# Nanobody recognition of maize PYRD

The target is the chloroplastic riboflavin biosynthesis protein PYRD from Zea mays.

Target sequence: PRLAAGALSGRCQAQAAGDLDDAHYMRRCVELARKAAGHTSPNPMVGCVIVRDGRVVGEGFHPKAGQPHAEVFALRDAGNLAENATAYVSLEPCNHYGRTPPCTEALINAKVKEVVVGMTDPNPIVASKGIEKLQGAGISVRVGVEEALCRKLNEAYIHRMLTGKAFATLRATLSMNGIITNQIGKGADQSGGYYSQLMKEYDGVIISSDLAKMSALPLSREAGTNQPLCIIIAQGESSRLHIPSLSQEHASRAIVLADSPVTVEPAGVEVAVFRQIDLESILQLLAQRGLCSVLVDFREAGESFASLLNDFQEDKLVQKVVVEVLPFWLASDGLSNLAFGGSQSFPLKNLELRDVNGSVLLEGYV

Starting nanobody, numbered sequentially along the chain: EVQLVESGGGLVQPGRSLTLSCAASGFTFSEYSTGWYRQAPGKQRELVATINKGSTLYADSVKGRFTISRDNAKNSIYLQMNSLRPEDTALYYCTLRGYEMTGTKYKYLDYWGQGTQVTVSS

The two are predicted to dock like this:
Amino acid sequence: PRLAAGALSGRCQAQAAGDLDDAHYMRRCVELARKAAGHTSPNPMVGCVIVRDGRVVGEGFHPKAGQPHAEVFALRDAGNLAENATAYVSLEPCNHYGRTPPCTEALINAKVKEVVVGMTDPNPIVASKGIEKLQGAGISVRVGVEEALCRKLNEAYIHRMLTGKAFATLRATLSMNGIITNQIGKGADQSGGYYSQLMKEYDGVIISSDLAKMSALPLSREAGTNQPLCIIIAQGESSRLHIPSLSQEHASRAIVLADSPVTVEPAGVEVAVFRQIDLESILQLLAQRGLCSVLVDFREAGESFASLLNDFQEDKLVQKVVVEVLPFWLASDGLSNLAFGGSQSFPLKNLELRDVNGSVLLEGYV
Amino acid sequence: EVQLVESGGGLVQPGRSLTLSCAASGFTFSEYSTGWYRQAPGKQRELVATINKGSTLYADSVKGRFTISRDNAKNSIYLQMNSLRPEDTALYYCTLRGYEMTGTKYKYLDYWGQGTQVTVSS
Repeated sequence: PRLAAGALSGRCQAQAAGDLDDAHYMRRCVELARKAAGHTSPNPMVGCVIVRDGRVVGEGFHPKAGQPHAEVFALRDAGNLAENATAYVSLEPCNHYGRTPPCTEALINAKVKEVVVGMTDPNPIVASKGIEKLQGAGISVRVGVEEALCRKLNEAYIHRMLTGKAFATLRATLSMNGIITNQIGKGADQSGGYYSQLMKEYDGVIISSDLAKMSALPLSREAGTNQPLCIIIAQGESSRLHIPSLSQEHASRAIVLADSPVTVEPAGVEVAVFRQIDLESILQLLAQRGLCSVLVDFREAGESFASLLNDFQEDKLVQKVVVEVLPFWLASDGLSNLAFGGSQSFPLKNLELRDVNGSVLLEGYV
Repeated sequence: EVQLVESGGGLVQPGRSLTLSCAASGFTFSEYSTGWYRQAPGKQRELVATINKGSTLYADSVKGRFTISRDNAKNSIYLQMNSLRPEDTALYYCTLRGYEMTGTKYKYLDYWGQGTQVTVSS
């Protein structure tokens, strides 16, 4: 339970300096890890901070799959100063041998005094083995500092590890009076905007064929990012699909999932044909292709696209919802034009909000 | 093949100064955390001073008296020891420790010199 504001201020000064320092350093680990957003899949994002005598002496993060882990970079940065230091790491250090020593051995060799872990490894085969190895070597280990933040950082990885399925987020835009709209807030798709950042963070984005025909394919405008795979859902009777914003050179950025044979322009865009397209089948295909996270971008949605979302909470196909509320009041359409299916009401969990350039961005969990 | 060669040790009276130097071959000091450790008779090795990317750290027992510096042109580090005390008597080691990375591989580096003796007595 949370304390009243006055009670917090008095006690934080005397007792929580060390505890607040722990949380501060772990939040820094999360900040560092986020620098690799969009680059580490299927590996988790991990950050590490080495602290000695109240000073950060080394920092590191896992920059992309196939590169060393965060701990190694932080230990390299710290050098001699790692001895008798405290290492903060957002995810339990690995303890398996491969082409290089495991991160537990790296920490042991550097003679760190203590390791503070944000969360244990969600993979049940290896959970707690890193912690046990460190403890066996005489290193003090504490677990659970900023655990919720660390789990949120890697929610897609955790979901994939526990279920074998890709983590799915539904994104939609509403007017102030609750009408689903096709707009994105001003600046949201520019560098630094929330939509641009979402495109950096997800392995794939699912869009309607109508959106693909009418607009540029979703992309991130963040520097140096890997772009998400665009998954275009083509349902209905059209035998041709033209994607005007996609050049042939970049055909690999998109895949079309269709319910009948379709000819796609430009040439080279992969087409997969299903007898019936449903969200579960889409997510299974994407997981088989190695995607850990997928965003359903609910824009330009006809009835067929909207039907993918019928009863999404009952099937546990979508884990997270992100809604942008625009500062507009739409006239005349007081009747619902919502197409999110569902036979029953349910609350979203862990609702958060932030102001984004005059709009409100809401997120919650199913 | 990394070699670290210390010099500048010797016998000195309390209150005097001494400068230790360490030259490296086979590696460039500026790329790594480097520093000095010491070991007094019957005691464990302890960190004296380290320098990493312009940041320095000193043991509490030597703060204000010792200064570590790096000369990248000579690939050397130095330990200026002022106001020496008998408890500073020890074998002083130059060290280069950390991780070297090549692609996906990494290797722990843990190089020590032979040590240079500093004796502070009347």

All structures and outcomes described here are computed predictions, and none rests on a binding measurement.

## Round 1

The nanobody receives leucine in place of Thr50 in CDR2 and isoleucine in place of Thr104 in CDR3, and the modelled interface deteriorates. Both mutations exchange a small hydroxyl-bearing side chain for a larger hydrocarbon. Neither this variant nor the starting design can be placed reliably on the target, so contacts offer no explanation. The starting design remains the baseline.

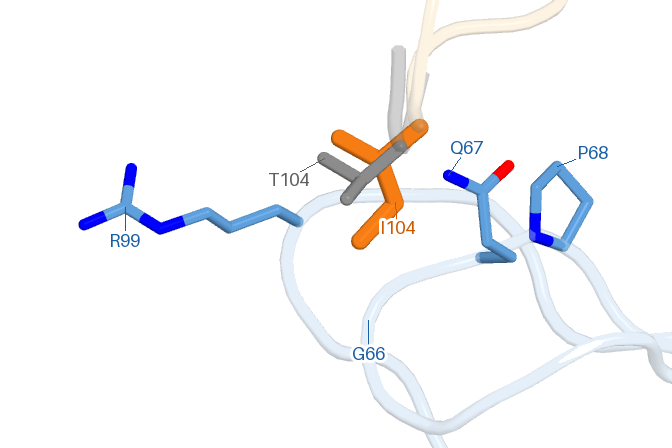
Isoleucine in place of Thr104, with the old side chain gray, the new one orange, and target Gly66, Gln67, Pro68 and Arg99 blue. Each close-up shows one of several predicted models, with close polar atoms joined by dashes; some don't hold up in repeat predictions, and the text doesn't count them.

## Round 2

Serine in place of Thr50, together with phenylalanine in place of Thr104, is predicted to be tolerated, without gain. The nanobody's position on the target is still uncertain, and the pair is set aside.

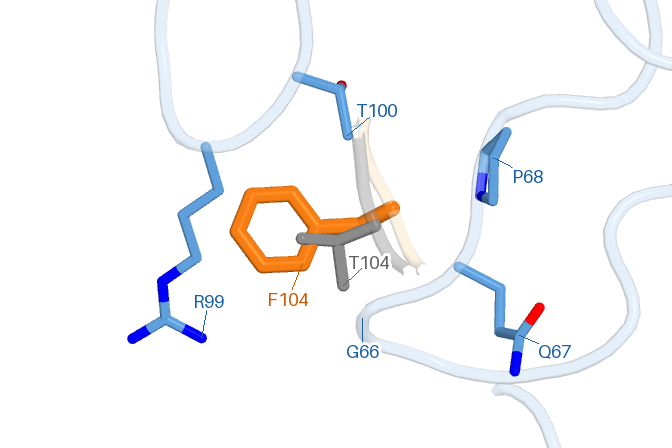
Phenylalanine in place of Thr104, with target Gly66, Gln67, Pro68, Arg99 and Thr100.

## Round 3

With serine in place of Thr50 and asparagine in place of Thr95 in CDR3, the modelled interface improves greatly. A defined binding mode appears, in which nanobody Asn95 hydrogen-bonds to target Asn80 and nanobody Ser50 grazes target Asn80 and Leu81.

Amides both donate and accept hydrogen bonds, making two asparagines natural partners. Ser50 brought no gain alongside Phe104, which hints that position 95 matters, but this round cannot separate the two mutations. Both enter the baseline.

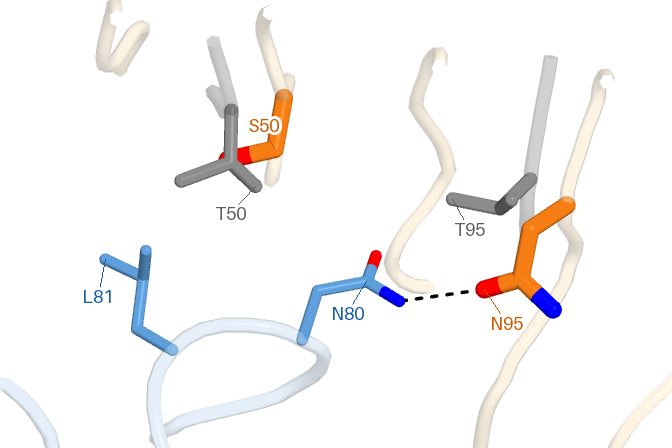
Serine in place of Thr50 and asparagine in place of Thr95, with target Asn80 and Leu81.

## Round 4

Histidine in place of Thr104 leaves the modelled interface about as good as before. Either residue rests against target Gly66 and forms a backbone-to-backbone hydrogen bond with it, which probably explains why the exchange matters little. Nanobody Tyr106 gains a hydrogen bond to the backbone of target Pro101, while nanobody Lys53 and Lys105 lose their respective contacts with target Asp77 and Arg99. Thr104 stays.

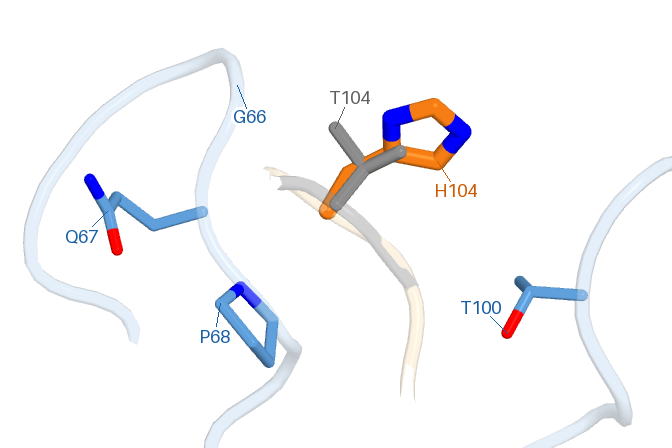
Histidine in place of Thr104, with target Gly66, Gln67, Pro68 and Thr100.

## Round 5

Aspartate in place of Met101 in CDR3 is predicted to be severely damaging. The methionine lies against target Pro68, Val72, Phe73 and Arg76, whereas the variant has no dependable binding mode. Despite the arginine, this patch is largely nonpolar, and it probably cannot repay the cost of stripping water from a carboxylate. The baseline is unchanged.

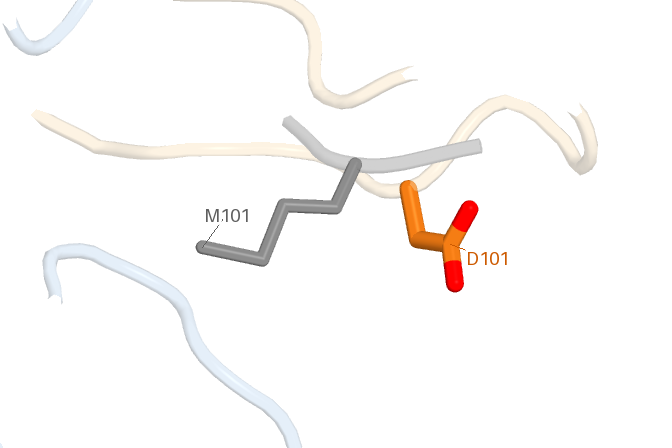
Aspartate in place of Met101, with the previous nanobody superimposed on the new pose.

## Round 6

With tyrosine in place of Thr34 in CDR1, the modelled interface deteriorates sharply. The threonine only brushes target Asn80, yet the variant cannot be positioned with confidence. A large ring may crowd this region or disturb the nanobody's own fold. Thr34 is retained.

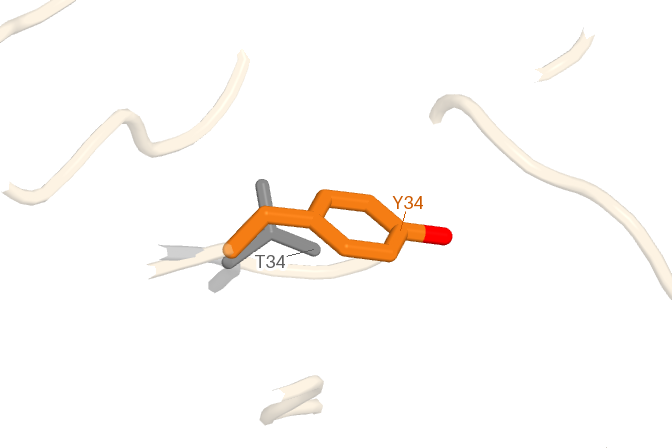
Tyrosine in place of Thr34, with the previous nanobody superimposed on the new pose.

## Round 7

Isoleucine in place of Met101 is predicted to be slightly advantageous. It covers the same target residues, Pro68, Val72, Phe73 and Arg76, and preserves the nonpolar character that aspartate lacks. The contacts do not explain the small gain, although a branched, less flexible side chain may give up less freedom on binding. Ile101 joins the baseline.

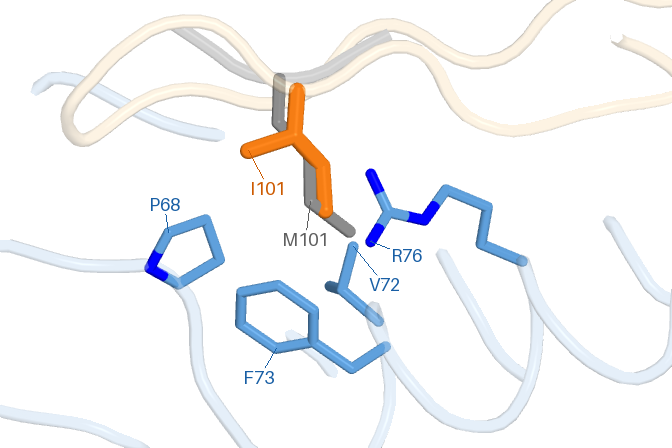
Isoleucine in place of Met101, with target Pro68, Val72, Phe73 and Arg76.

## Round 8

Alanine in place of Asn95 is predicted to be tolerated, with no net change. Position 95 loses its hydrogen bond to target Asn80, nanobody Tyr37 loses its bonds to target Asn80 and Glu83, and nanobody Ile101 slips off target Pro68.

In apparent compensation, nanobody Ser50 hydrogen-bonds to target Asn80 and joins framework Leu47 against target Leu81. The bond from position 95 thus seems replaceable, though the baseline keeps Asn95.

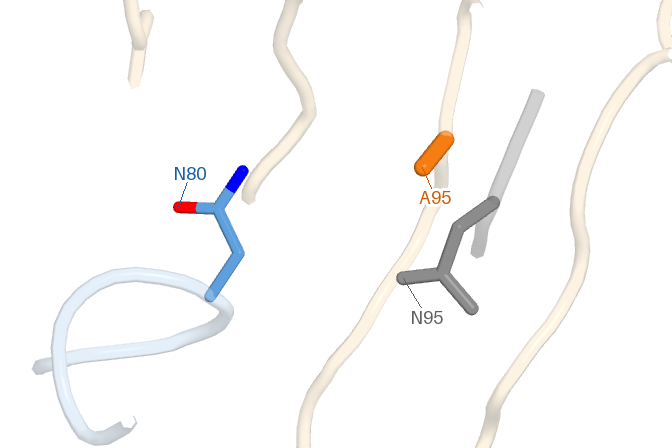
Alanine in place of Asn95, with target Asn80.

## Round 9

With threonine in place of Asn95, restoring the starting residue, the modelled interface deteriorates. Threonine still hydrogen-bonds to target Asn80, but nanobody Ser33 loses its bonds to that residue's side chain and backbone, and the bond from nanobody Tyr37 shifts to its backbone. Nanobody Leu47 gains packing against target Arg52 and Leu81, apparently too little to compensate.

Threonine, branched close to the main chain, may unsettle the surrounding polar network. Asn95 stays, and the comparison supports its share in the gain of round 3.

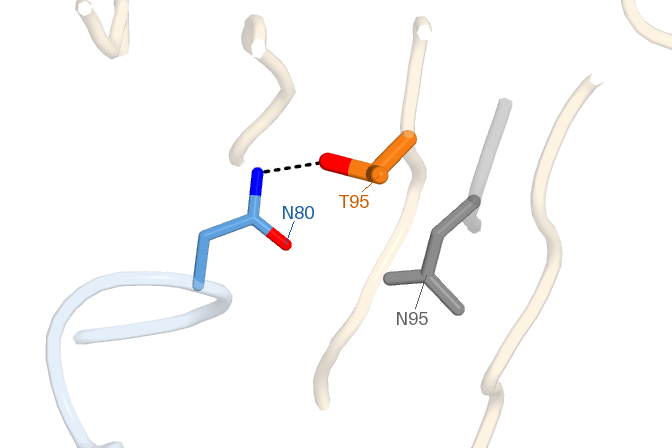
Threonine in place of Asn95, with target Asn80.

## Round 10

Glutamine in place of Asn95 is predicted to be slightly damaging. The longer amide still bonds to target Asn80, but nanobody Ser33 and Tyr37 lose their bonds to that side chain. Threonine and glutamine both disrupt Ser33, while the tolerated alanine does not, suggesting that this neighbour's bonding matters more than a direct bond from position 95. The baseline stands.

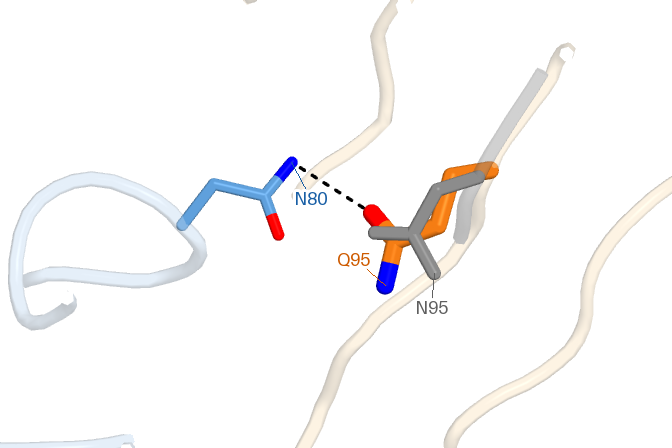
Glutamine in place of Asn95, with target Asn80.

## Round 11

With phenylalanine in place of Tyr108 in CDR3, the modelled interface improves. Both rings lie against target Asn109, but the tyrosine's hydrogen bond to that residue's backbone is gone. The contacts alone do not explain the gain; possibly the bond does not repay the cost of desolvating the hydroxyl. Phe108 is carried forward.

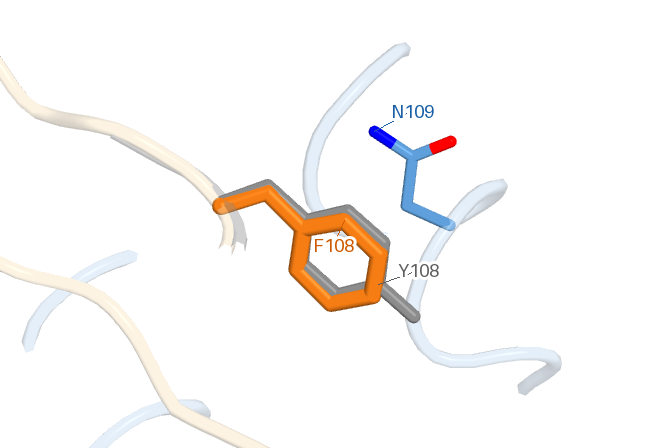
Phenylalanine in place of Tyr108, with target Asn109.

## Round 12

Histidine in place of Arg97 in CDR3 is predicted to be highly damaging. The arginine forms a salt bridge with target Glu83, despite the nearby positive charge of target Lys111, and the variant has no reliable placement. Shorter and mostly neutral, histidine probably cannot sustain the ion pair. Arg97 is kept.

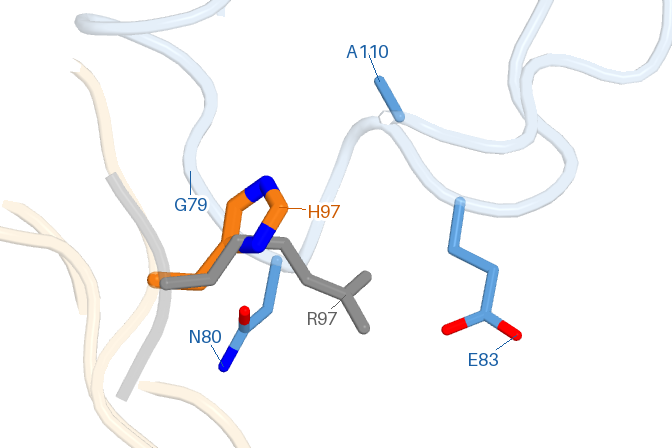
Histidine in place of Arg97, with target Gly79, Asn80, Glu83 and Ala110.

## Round 13

Tyrosine in place of Asn95 is combined with aspartate in place of Ile101, and the modelled interface deteriorates markedly. The baseline residues engage target Asn80 and the nonpolar patch around target Val72, respectively; the variant's binding mode is unresolved. Aspartate alone had a similar effect in round 5, so the tyrosine's contribution is unknown. Neither mutation is adopted.

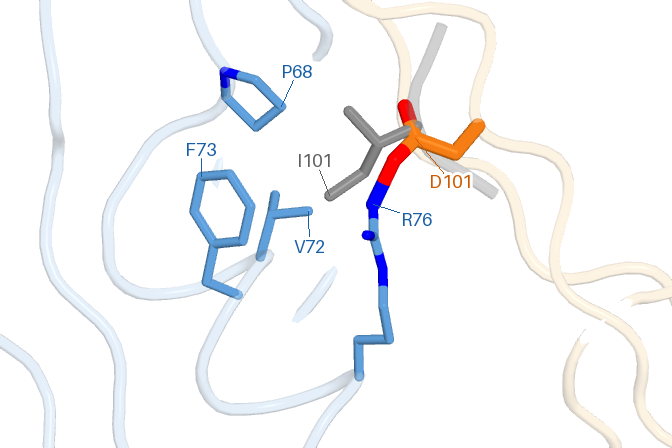
Aspartate in place of Ile101, with target Pro68, Val72, Phe73 and Arg76.

## Round 14

Threonine in place of Gly103 in CDR3 is predicted to be tolerated but brings no benefit. Both residues merely skim target Gly66, Gln67 and Pro68, suggesting room for a small side chain. Nanobody Thr104 loses its packing against target Gly66, and nanobody Arg45 approaches the like charge of target Lys111. Gly103 remains.

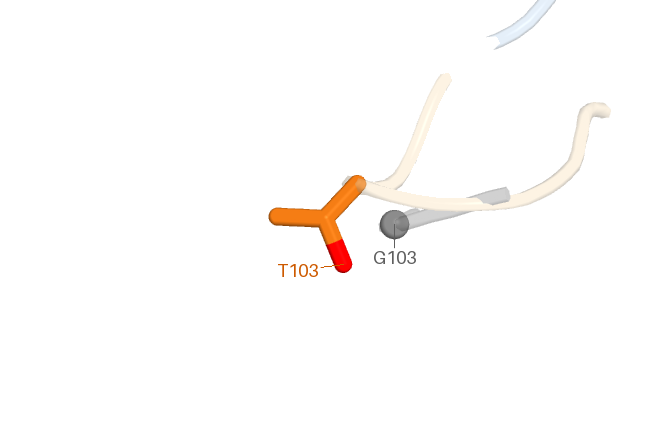
Threonine in place of Gly103.

## What the predictions favor

The best design is the baseline from round 11, carrying Ser50, Asn95, Ile101 and Phe108. Its modelled interface is far better than that of the starting design, and is predicted with moderate confidence.

Final sequence: EVQLVESGGGLVQPGRSLTLSCAASGFTFSEYSTGWYRQAPGKQRELVASINKGSTLYADSVKGRFTISRDNAKNSIYLQMNSLRPEDTALYYCNLRGYEITGTKYKFLDYWGQGTQVTVSS

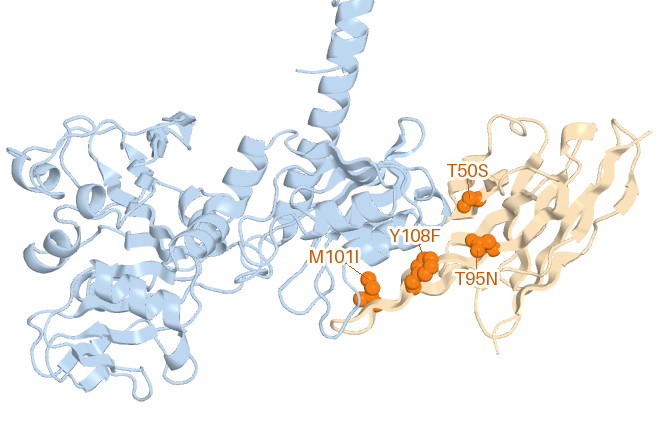
The final complex, with the target pale blue, the nanobody pale orange, and side chains that differ from the start as orange spheres.

The predictions favor a polar network around target Asn80, supplied by nanobody Ser33, Tyr37 and Asn95, with alanine an acceptable alternative at 95. Beside it, nanobody Ser50 and Leu57 cover target Leu81. Long, positive side chains suit the neighbouring acids: nanobody Arg97 pairs with target Glu83, and nanobody Lys53 with target Asp77.

CDR3 supplies most of the nonpolar packing. Position 101 favors a hydrophobic residue against target Pro68, Val72, Phe73 and Arg76, with isoleucine slightly ahead of methionine, and position 108 favors phenylalanine over tyrosine. Nanobody Tyr99 and Tyr106 both contact target Val72 and Ala106, though neither is varied here.

The predictions argue against aspartate at nanobody position 101, histidine at 97, tyrosine at 34, and threonine or, more mildly, glutamine at 95. An individual hydrogen bond appears to count for less than how well a side chain fits with its neighbours.